The site on this DUF1617 family protein from Bacillaceae poses a mixed chemical problem. Its helices set greasy side chains among charged lysines, arginines and glutamates, with a polar loop alongside. A binder has to cover nonpolar surface without stranding the charges beside it.

Target sequence: MFKIKNVYLKEAAELLFNLTLKGKQSRHRTKLVNIMSDRLKEVEEQRVKLAKEYSYVDEKGNPKEENGRFQIEDHVGFQNEVEELFNEHLVVEGEDNRIMLQTVADALLKTDEEFSGQEAQVYDYLCQQFEDAK

The starting binder, a nanobody: QVQLQESGGGLVQPGGSLRLSCAASGRSLLFERVSWFRQAPGKEREFVATAIFVIGRTFYADSVQGRFTVSRDNAKNTVYLQMNSLKPEDTAVYYCAIGDFLSSPTEPDYWGQGTQVTVSS

In silico complex, binder last:
């Protein structure tokens, strides 16, 4: 089974999204990016729920929000909960995904694209997660 | 290196419409927290709208809710701010900005140069 920590989803999906691929490789990469993006939506929804729980409240008792951001009252508590959420994993498994994962892993290992800095760390992480899934 | 370029500002009459563009290089706007801010002369910069397109999240300031819409061009790494029913109070320099939506809440990391919008009779 393929596993990836929630905290890496954004950068991993972006790296895969930007690979120059065609045909089957492009379709399978897009499927995996969509799975990761659906999980990103879930993770953000949970993070917003946590932000509401840890925010100051307004005059009506609603979580206080300013500039599209909740006004966090208990920063330490919020940070601890977000860290726990970010350390959880997306798991991609089952026969329906087996060929997709193999296709994407092969494409990633064979890419001519060069990665440096943070992108290189994300690339290494992804390659290791694909290897561990064998 | 990340670069943001706003365009589409100009002079428009009250009740009119204008579409601003924010084109990016060095970073995919699909995966960023993309925000619009504005600053009128003599005032502090104020929030207008934000979007995280990869997860379909948007948020608008009360003063623009229902009049302004954020969208993205799937092919061009470009974000738009559609501004309808414009009022003289909307006169400002408009900035696009990006930041990582999964990090701790902070100010945007990168800002564009701004584009002037003037709403005048």
């Amino acid at each position: 089974m393929f596993k990836i920590k929630n905290v890496y989803l954004k950068e991993a999906a972006e790296l895969l999204f930007n690979l120059t691929l065609k045909g089957k490789q492009s379709r399978h990469r897009t499927k995996l990016v969509n799975i990761m993006s659906d999980r990103l939506k879930e993770v953000e929804e949970q993070r917003v729920k946590l932000a509401k729980e840890y925010s100051y409240v307004d005059e009506k008792g609603n979580p206080k929000e300013e500039n599209g951001r909740f006004q966090i009252e208990d920063h330490v508590g919020f940070q601890n909960e977000v860290e726990e959420l970010f350390n959880e994993h997306l798991v991609v498994e089952g026969e329906d995904n087996r060929i997709m994962l193999q296709t994407v892993a092969d494409a990633l290992l064979k890419t001519d694209e060069e990665f440096s800095g943070q992108e290189a760390q994300v690339y290494d992480y992804l390659c290791q997660q694909f290897e561990d899934a064998k | 290196q990340v670069q943001l370029q706003e365009s589409g500002g100009g002079l428009v009459q009250p009740g009119g419409s204008l579409r601003l563009s924010c084109a990016a290089s060095g970073r995919s706007l699909l995966f960023e927290r993309v925000s619009w801010f504005r600053q009128a002369p003599g005032k502090e910069r104020e929030f207008v709208a934000t979007a995280i397109f990869v997860i379909g999240r948007t948020f608008y300031a009360d003063s623009v809710q229902g009049r302004f819409t954020v969208s993205r061009d799937n092919a061009k790494n470009t974000v738009y701010l559609q501004m309808n029913s414009l009022k003289p109070e909307d006169t400002a320099v408009y900035y696009c900005a990006i930041g990582d939506f999964l990090s701790s809440p902070t100010e945007p990391d990168y800002w564009g140069q701004g584009t002037q919008v003037t709403v005048s009779s």

Structures and binding effects here are a model's educated guesses, not measurements. Residues are numbered sequentially along each chain, not by an antibody scheme. Each round mutates the template, meaning the best binder so far.

In the starting binder, F31 of CDR1 lies against target A13, E14 and F17. In CDR3, F101 meets target K10 and L40, and P105 meets target R69. If we make F31→S + F101→W + P105→Y, do we lose predicted affinity? Yes, it falls sharply, and the model cannot place the binder reliably. Serine gives up a broad nonpolar face while the other two mutations add bulk, and any of them could be responsible.

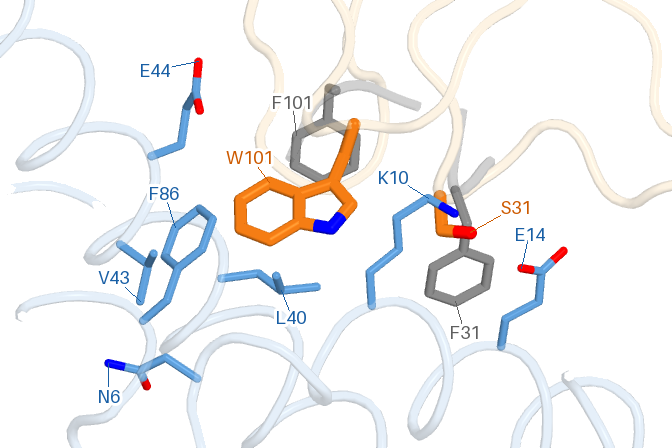
F101→W and F31→S, overlaid on the template's pose near target K10, E14 and L40, with old side chains gray, new ones orange and target residues blue. Each close-up shows one of several predicted models, with close polar atoms joined by dashes; the text follows the consensus of the predictions, so the two can differ.

Binder L30 rests on target F17, and E32 forms a salt bridge with target K10 while lying near the like-charged E14. G56 in CDR2 has no lasting contact. Would you expect L30→G + E32→L + G56→D to destabilise the complex? Yes, the model suggests severe destabilisation and finds no dependable pose. Removing a hydrophobic contact and a charge pair together is a plausible cause.

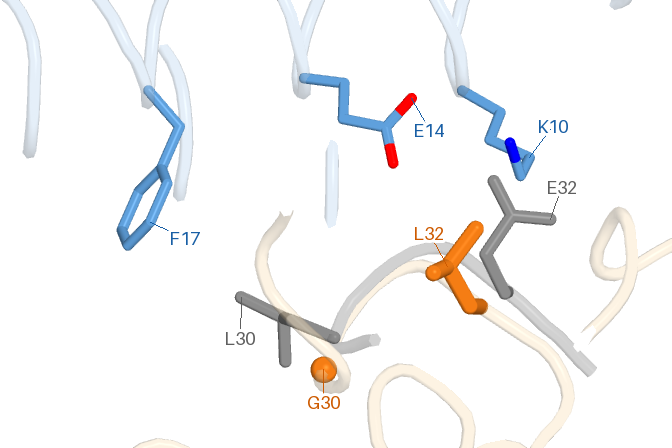
E32→L and L30→G beside target K10, E14 and F17.

Binder S28 makes a backbone hydrogen bond with target E14, L30 touches target F17, and S104 has no regular partner. Does S28→F + L30→M + S104→R bring stronger predicted binding? No, it weakens, and the binder's placement becomes uncertain. Larger side chains may crowd CDR1, or the new arginine may be unwelcome near the target's arginines.

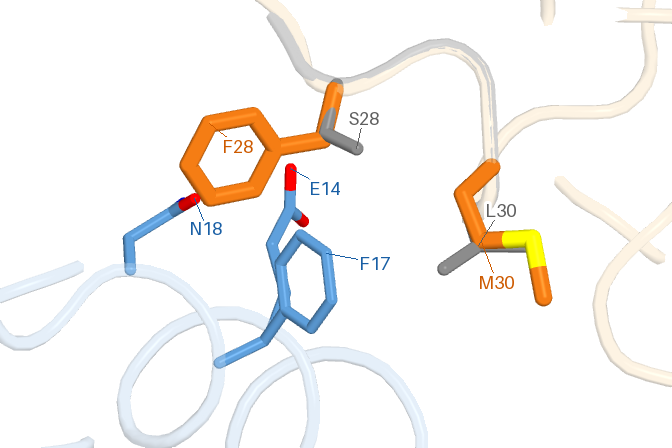
S28→F and L30→M, overlaid on the template's pose near target E14, F17 and N18.

Binder F31 covers target A13, E14 and F17, whereas V54 in CDR2 only grazes target S37. How would you rate F31→I + V54→S: helps, hurts or neutral? It hurts predicted binding badly, leaving no trustworthy pose. Isoleucine is hydrophobic but may be a poor substitute for a flat ring, although V54→S could share the blame.

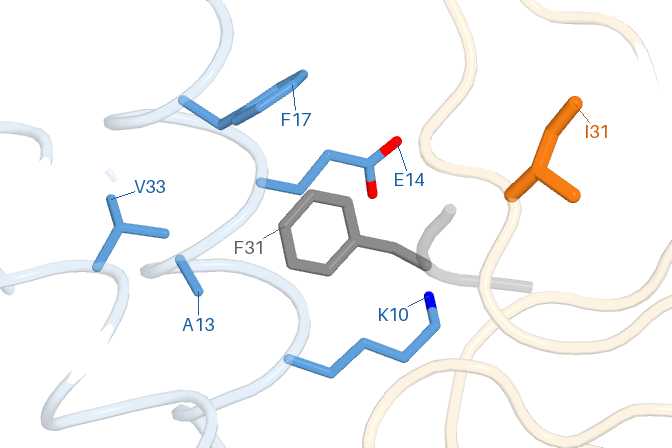
F31→I, overlaid on the template's pose near target A13, E14 and F17.

Binder L30 contacts target F17, F59 in CDR2 lies on target loop residues E65 and G68, and L102 reaches target K10 and F86. Is L30→R + F59→W + L102→A worth pursuing? No, it is predicted to bind worse, without a settled pose. Arginine brings charge to an aromatic neighbour and alanine shortens a nonpolar contact, so either could cost packing.

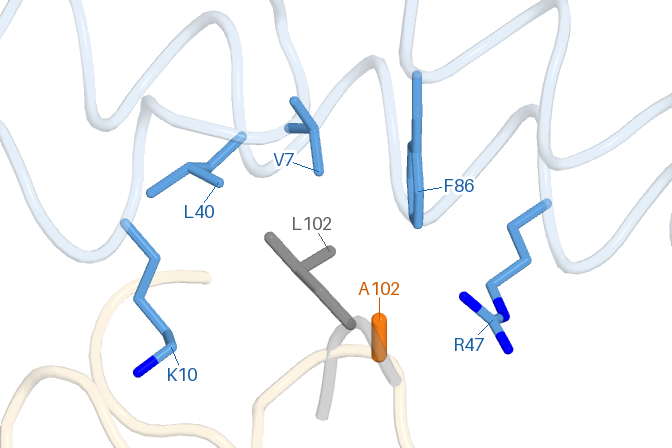
L102→A near target K10, L40 and F86.

Binder D100 in CDR3 sits against target K10, close to the negative E11. If we make D100→Y, do we lose computed affinity? No, it is roughly kept, and the template stays. Tyrosine only brushes target V7, K10 and E11. Relief from repulsion may offset the looser contact with the lysine, or this position may simply matter little.

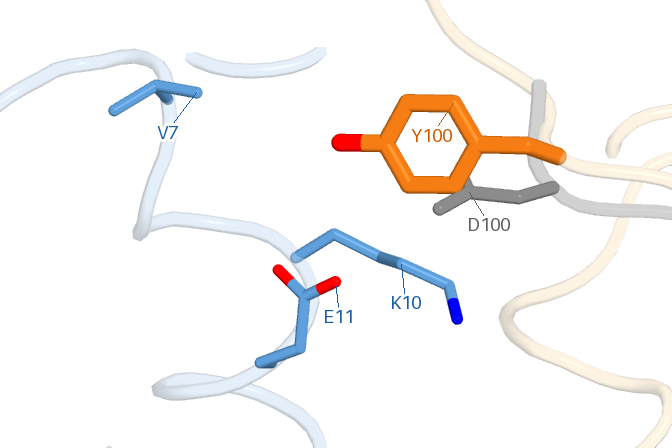
D100→Y beside target V7, K10 and E11.

Binder L102 touches target K10 and F86, and T106 skims target R69. Would you expect L102→M + T106→A to destabilise the complex? No, modelled stability is about the same, so neither mutation is kept. Methionine retains both contacts and adds target L40, while alanine still skims R69. One flexible nonpolar chain seems to serve about as well as another.

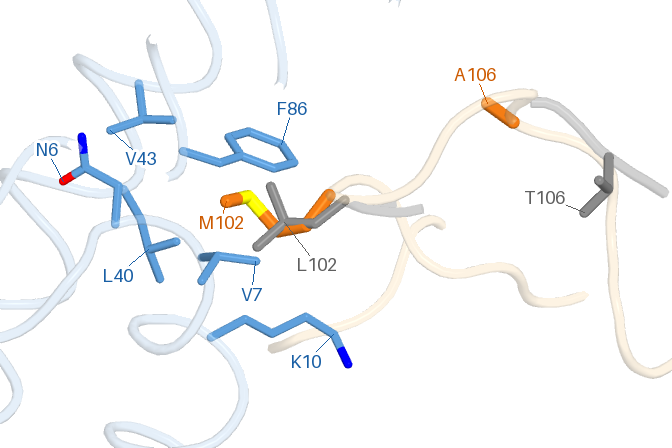
L102→M and T106→A, with target K10, L40 and F86.

Binder F31 sits on target A13, E14 and F17, while F59 meets target E65 and G68 and T106 lightly touches R69. Does F31→R + F59→R + T106→E strengthen predicted binding? No, it weakens greatly, and no convincing pose emerges. Each new charge has an opposite charge nearby on paper, but such exposed pairs may not repay the loss of two aromatic rings.

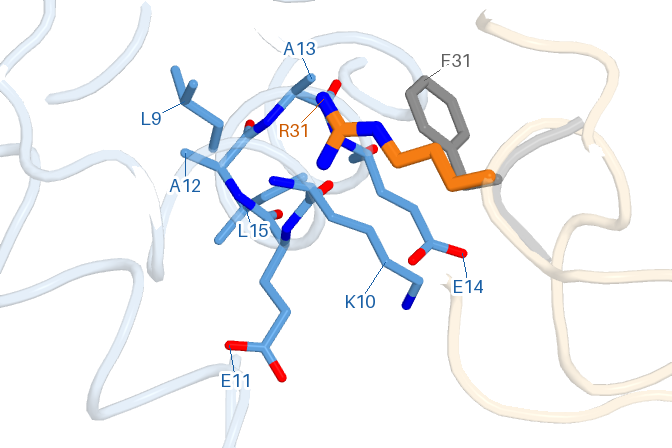
F31→R, overlaid on the template's pose near target K10, A13 and E14.

Binder L102 still lies against target K10 and F86. Does L102→F alone help, hurt or do nothing? It helps predicted binding and becomes the template. The ring trades K10 for target L40 and R47 while keeping F86, and binder S104 now presses on target R69. A broad, rigid ring probably fills this largely nonpolar spot better than leucine does.

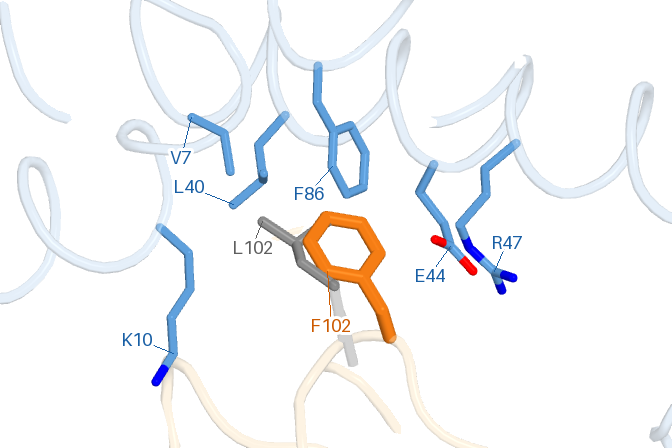
L102→F among target L40, R47 and F86.

Binder L30 and F31 share target F17, with F31 also on A13 and E14, while P105 now just skirts target N67 and G68. Is L30→D + F31→L + P105→F worth pursuing? No, it is expected to bind far worse, and its position is unresolved. A carboxylate is ill suited to a phenyl ring with a glutamate nearby, though losing the binder's own ring or its proline could also matter.

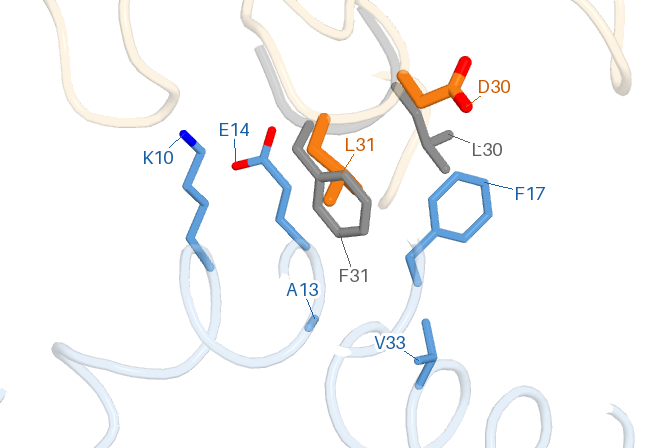
F31→L and L30→D, overlaid on the template's pose near target A13, E14 and F17.

In this template, S28 only grazes target E14, V54 brushes target S37 and L40, and S104 leans on target R69. If we make S28→M + V54→I + S104→A, do we lose predicted affinity? No, we gain it, and all three are carried forward. M28 reaches target F17, I54 stays marginal at S37, and A104 lightly touches R47 and R69. The binder's framework F47 also gains contact with target G68. Extra cover for F17 is an appealing explanation, but no mutation is tested alone.

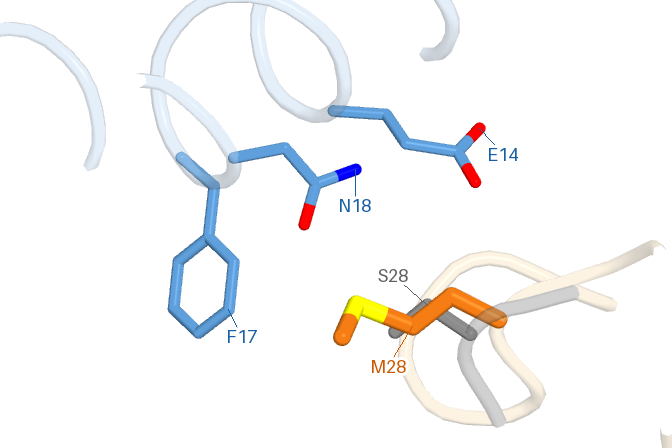
S28→M beside target E14, F17 and N18.

Binder E32 pairs with target K10, despite the nearby negative E14. Would you expect E32→Q to destabilise the complex? Yes, the predicted loss is large. Glutamine makes only glancing contact with both residues, and binder F102 loses its contact with target L40. Since the side chain's size hardly changes, the charge is probably what counts, outweighing any repulsion from E14.

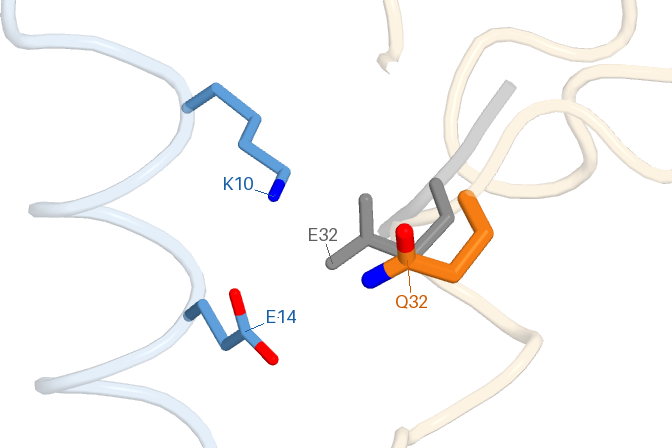
E32→Q beside target K10 and E14.

Binder G26 in CDR1 has no persistent contact, and T106 now makes a backbone hydrogen bond with target R69. Does G26→N + T106→G bring stronger predicted binding? Yes, and the pair enters the template. N26 stays clear of the target, but G106 bonds backbone to backbone with target G68. The binder's framework R45 and F47 also gain backbone hydrogen bonds with target N67. Glycine may let the loop nestle closer, although N26 could act indirectly.

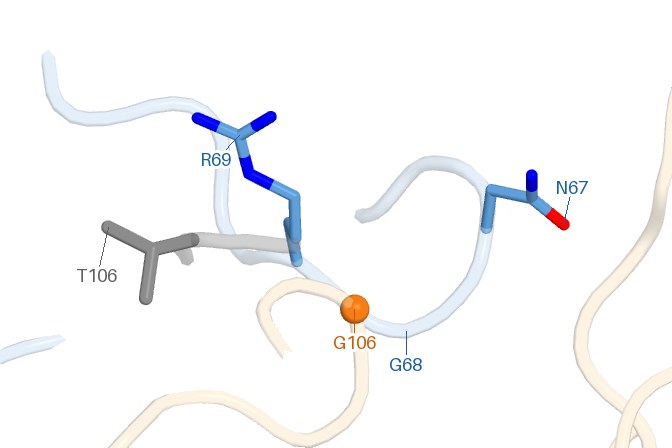
T106→G near target N67, G68 and R69, with the old binder overlaid on the new pose.

Binder S103 in CDR3 has only a faint contact with target R47. How would you rate S103→G? Predicted binding is essentially unchanged, and the template keeps serine. Glycine makes the same faint contact, suggesting that the hydroxyl contributes little.

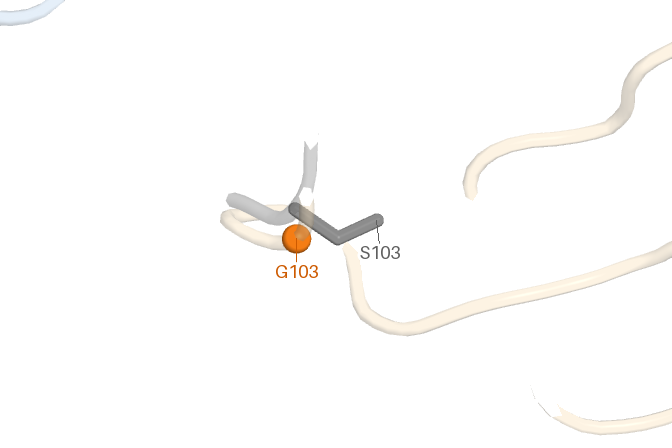
S103→G, with no target residue close enough to be drawn.

In CDR2, binder I55 rests on target L40, K41 and E44, and R57 skims target E44 and V48. Is I55→F + R57→F worth pursuing? No, it is computed to bind far worse. F55 keeps the same partners, while F57 has no lasting contact. These small differences do not explain so large a drop, though a poorer fit at position 55 or the lost positive charge near E44 might contribute.

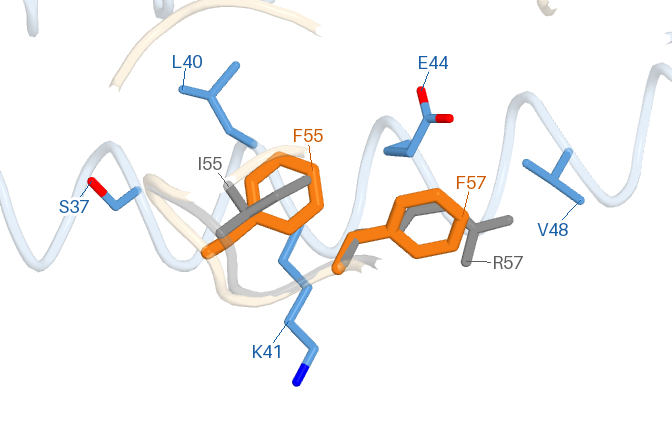
I55→F and R57→F near target L40, K41, E44 and V48.

Binder F101 covers target K10 and L40, S103 grazes target R47, and G106 bonds with target G68. If we make F101→T + S103→W + G106→S, do we lose modelled affinity? Yes, it falls, and the binder shifts. W103 finds target I72 and F78, T101 merely brushes R69, and S106 makes a backbone hydrogen bond with R69. Binder L30 and F31 both leave target F17, so the new patch apparently fails to replace the old one.

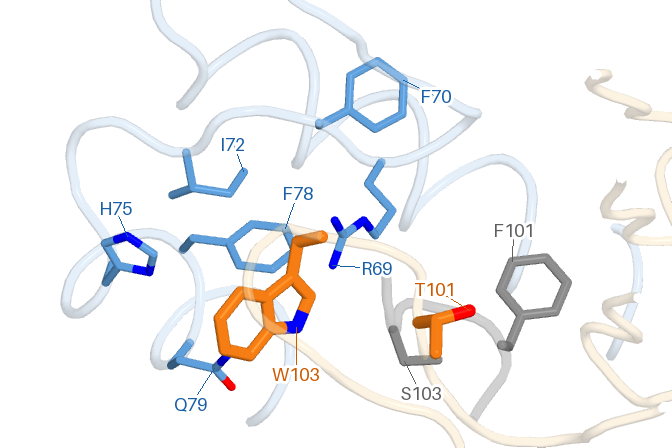
S103→W and F101→T near target R69, I72 and F78, with the old binder overlaid on the new pose.

Binder F102 now contacts target L40, V43, R47 and F86 and makes a backbone hydrogen bond with R47. L30 meets target F17, and G106 bonds with G68. Would you expect L30→M + F102→W + G106→I to destabilise the complex? Yes, it is predicted to be less stable. M30 keeps F17, but W102 exchanges R47 for target E44, and I106 leans on R69 instead of bonding with G68. Binder R45 also loses its bond with target N67, so added bulk may be disrupting backbone pairing.

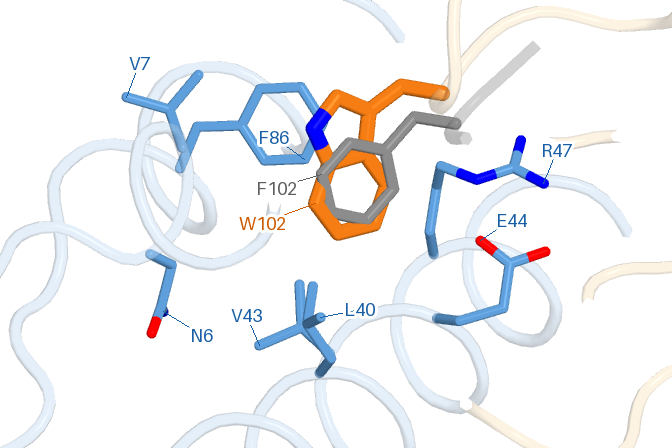
F102→W among target L40, V43, E44 and F86.

Binder L30 rests on target F17, F59 now only skims target E65, and F102 sits among target L40, V43, R47 and F86. Does L30→W + F59→L + F102→V strengthen predicted binding? No, it weakens sharply, and the pose moves. W30 just grazes target S37, L59 meets G68, and V102 keeps R47 and bonds with the backbone of target F70. Binder F31 leaves F17 and both framework bonds with N67 vanish, suggesting that several anchors slip together.

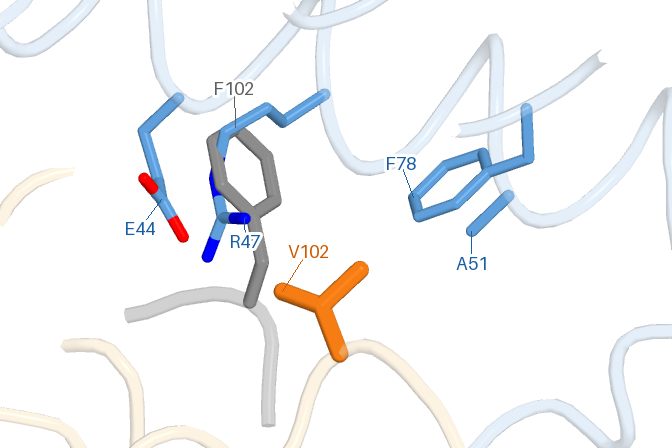
F102→V near target E44, R47 and F78, with the old binder overlaid on the new pose.

The best design overall carries G26→N + S28→M + V54→I + L102→F + S104→A + T106→G. It is predicted to bind far better than the starting nanobody, with moderate confidence in the modelled interface.

Final sequence: QVQLQESGGGLVQPGGSLRLSCAASNRMLLFERVSWFRQAPGKEREFVATAIFIIGRTFYADSVQGRFTVSRDNAKNTVYLQMNSLKPEDTAVYYCAIGDFFSAPGEPDYWGQGTQVTVSS

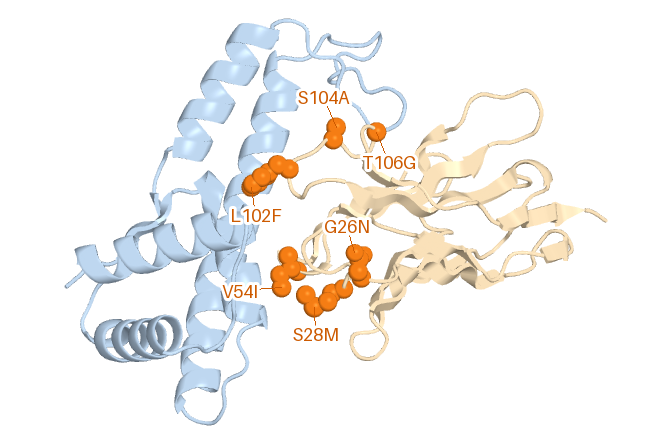
The final complex, with the target pale blue, the binder pale orange and side chains that differ from the start as orange spheres.

The predictions favor nonpolar cover at two helical patches. Binder M28, L30 and F31 gather around target F17, while I55, F101 and F102 surround target L40, with F102 extending to V43, R47 and F86. Phenylalanine is the best supported choice at binder position 102. Every replacement of L30 or F31 fares worse, though always in company with other mutations.

They also favor a negative charge at binder position 32, even though its salt bridge with target K10 is not evident in the final model. Glycine at binder position 106 suits close backbone pairing with the target loop, supported by framework R45 and F47 at target N67 and a salt bridge from binder E107 to target R69. Binder positions 100 and 103 tolerate the single changes tried. The predictions argue against neutralising E32, and more tentatively against placing charges at binder positions 30 and 31, shrinking the aromatic anchors or adding bulk beside the target loop.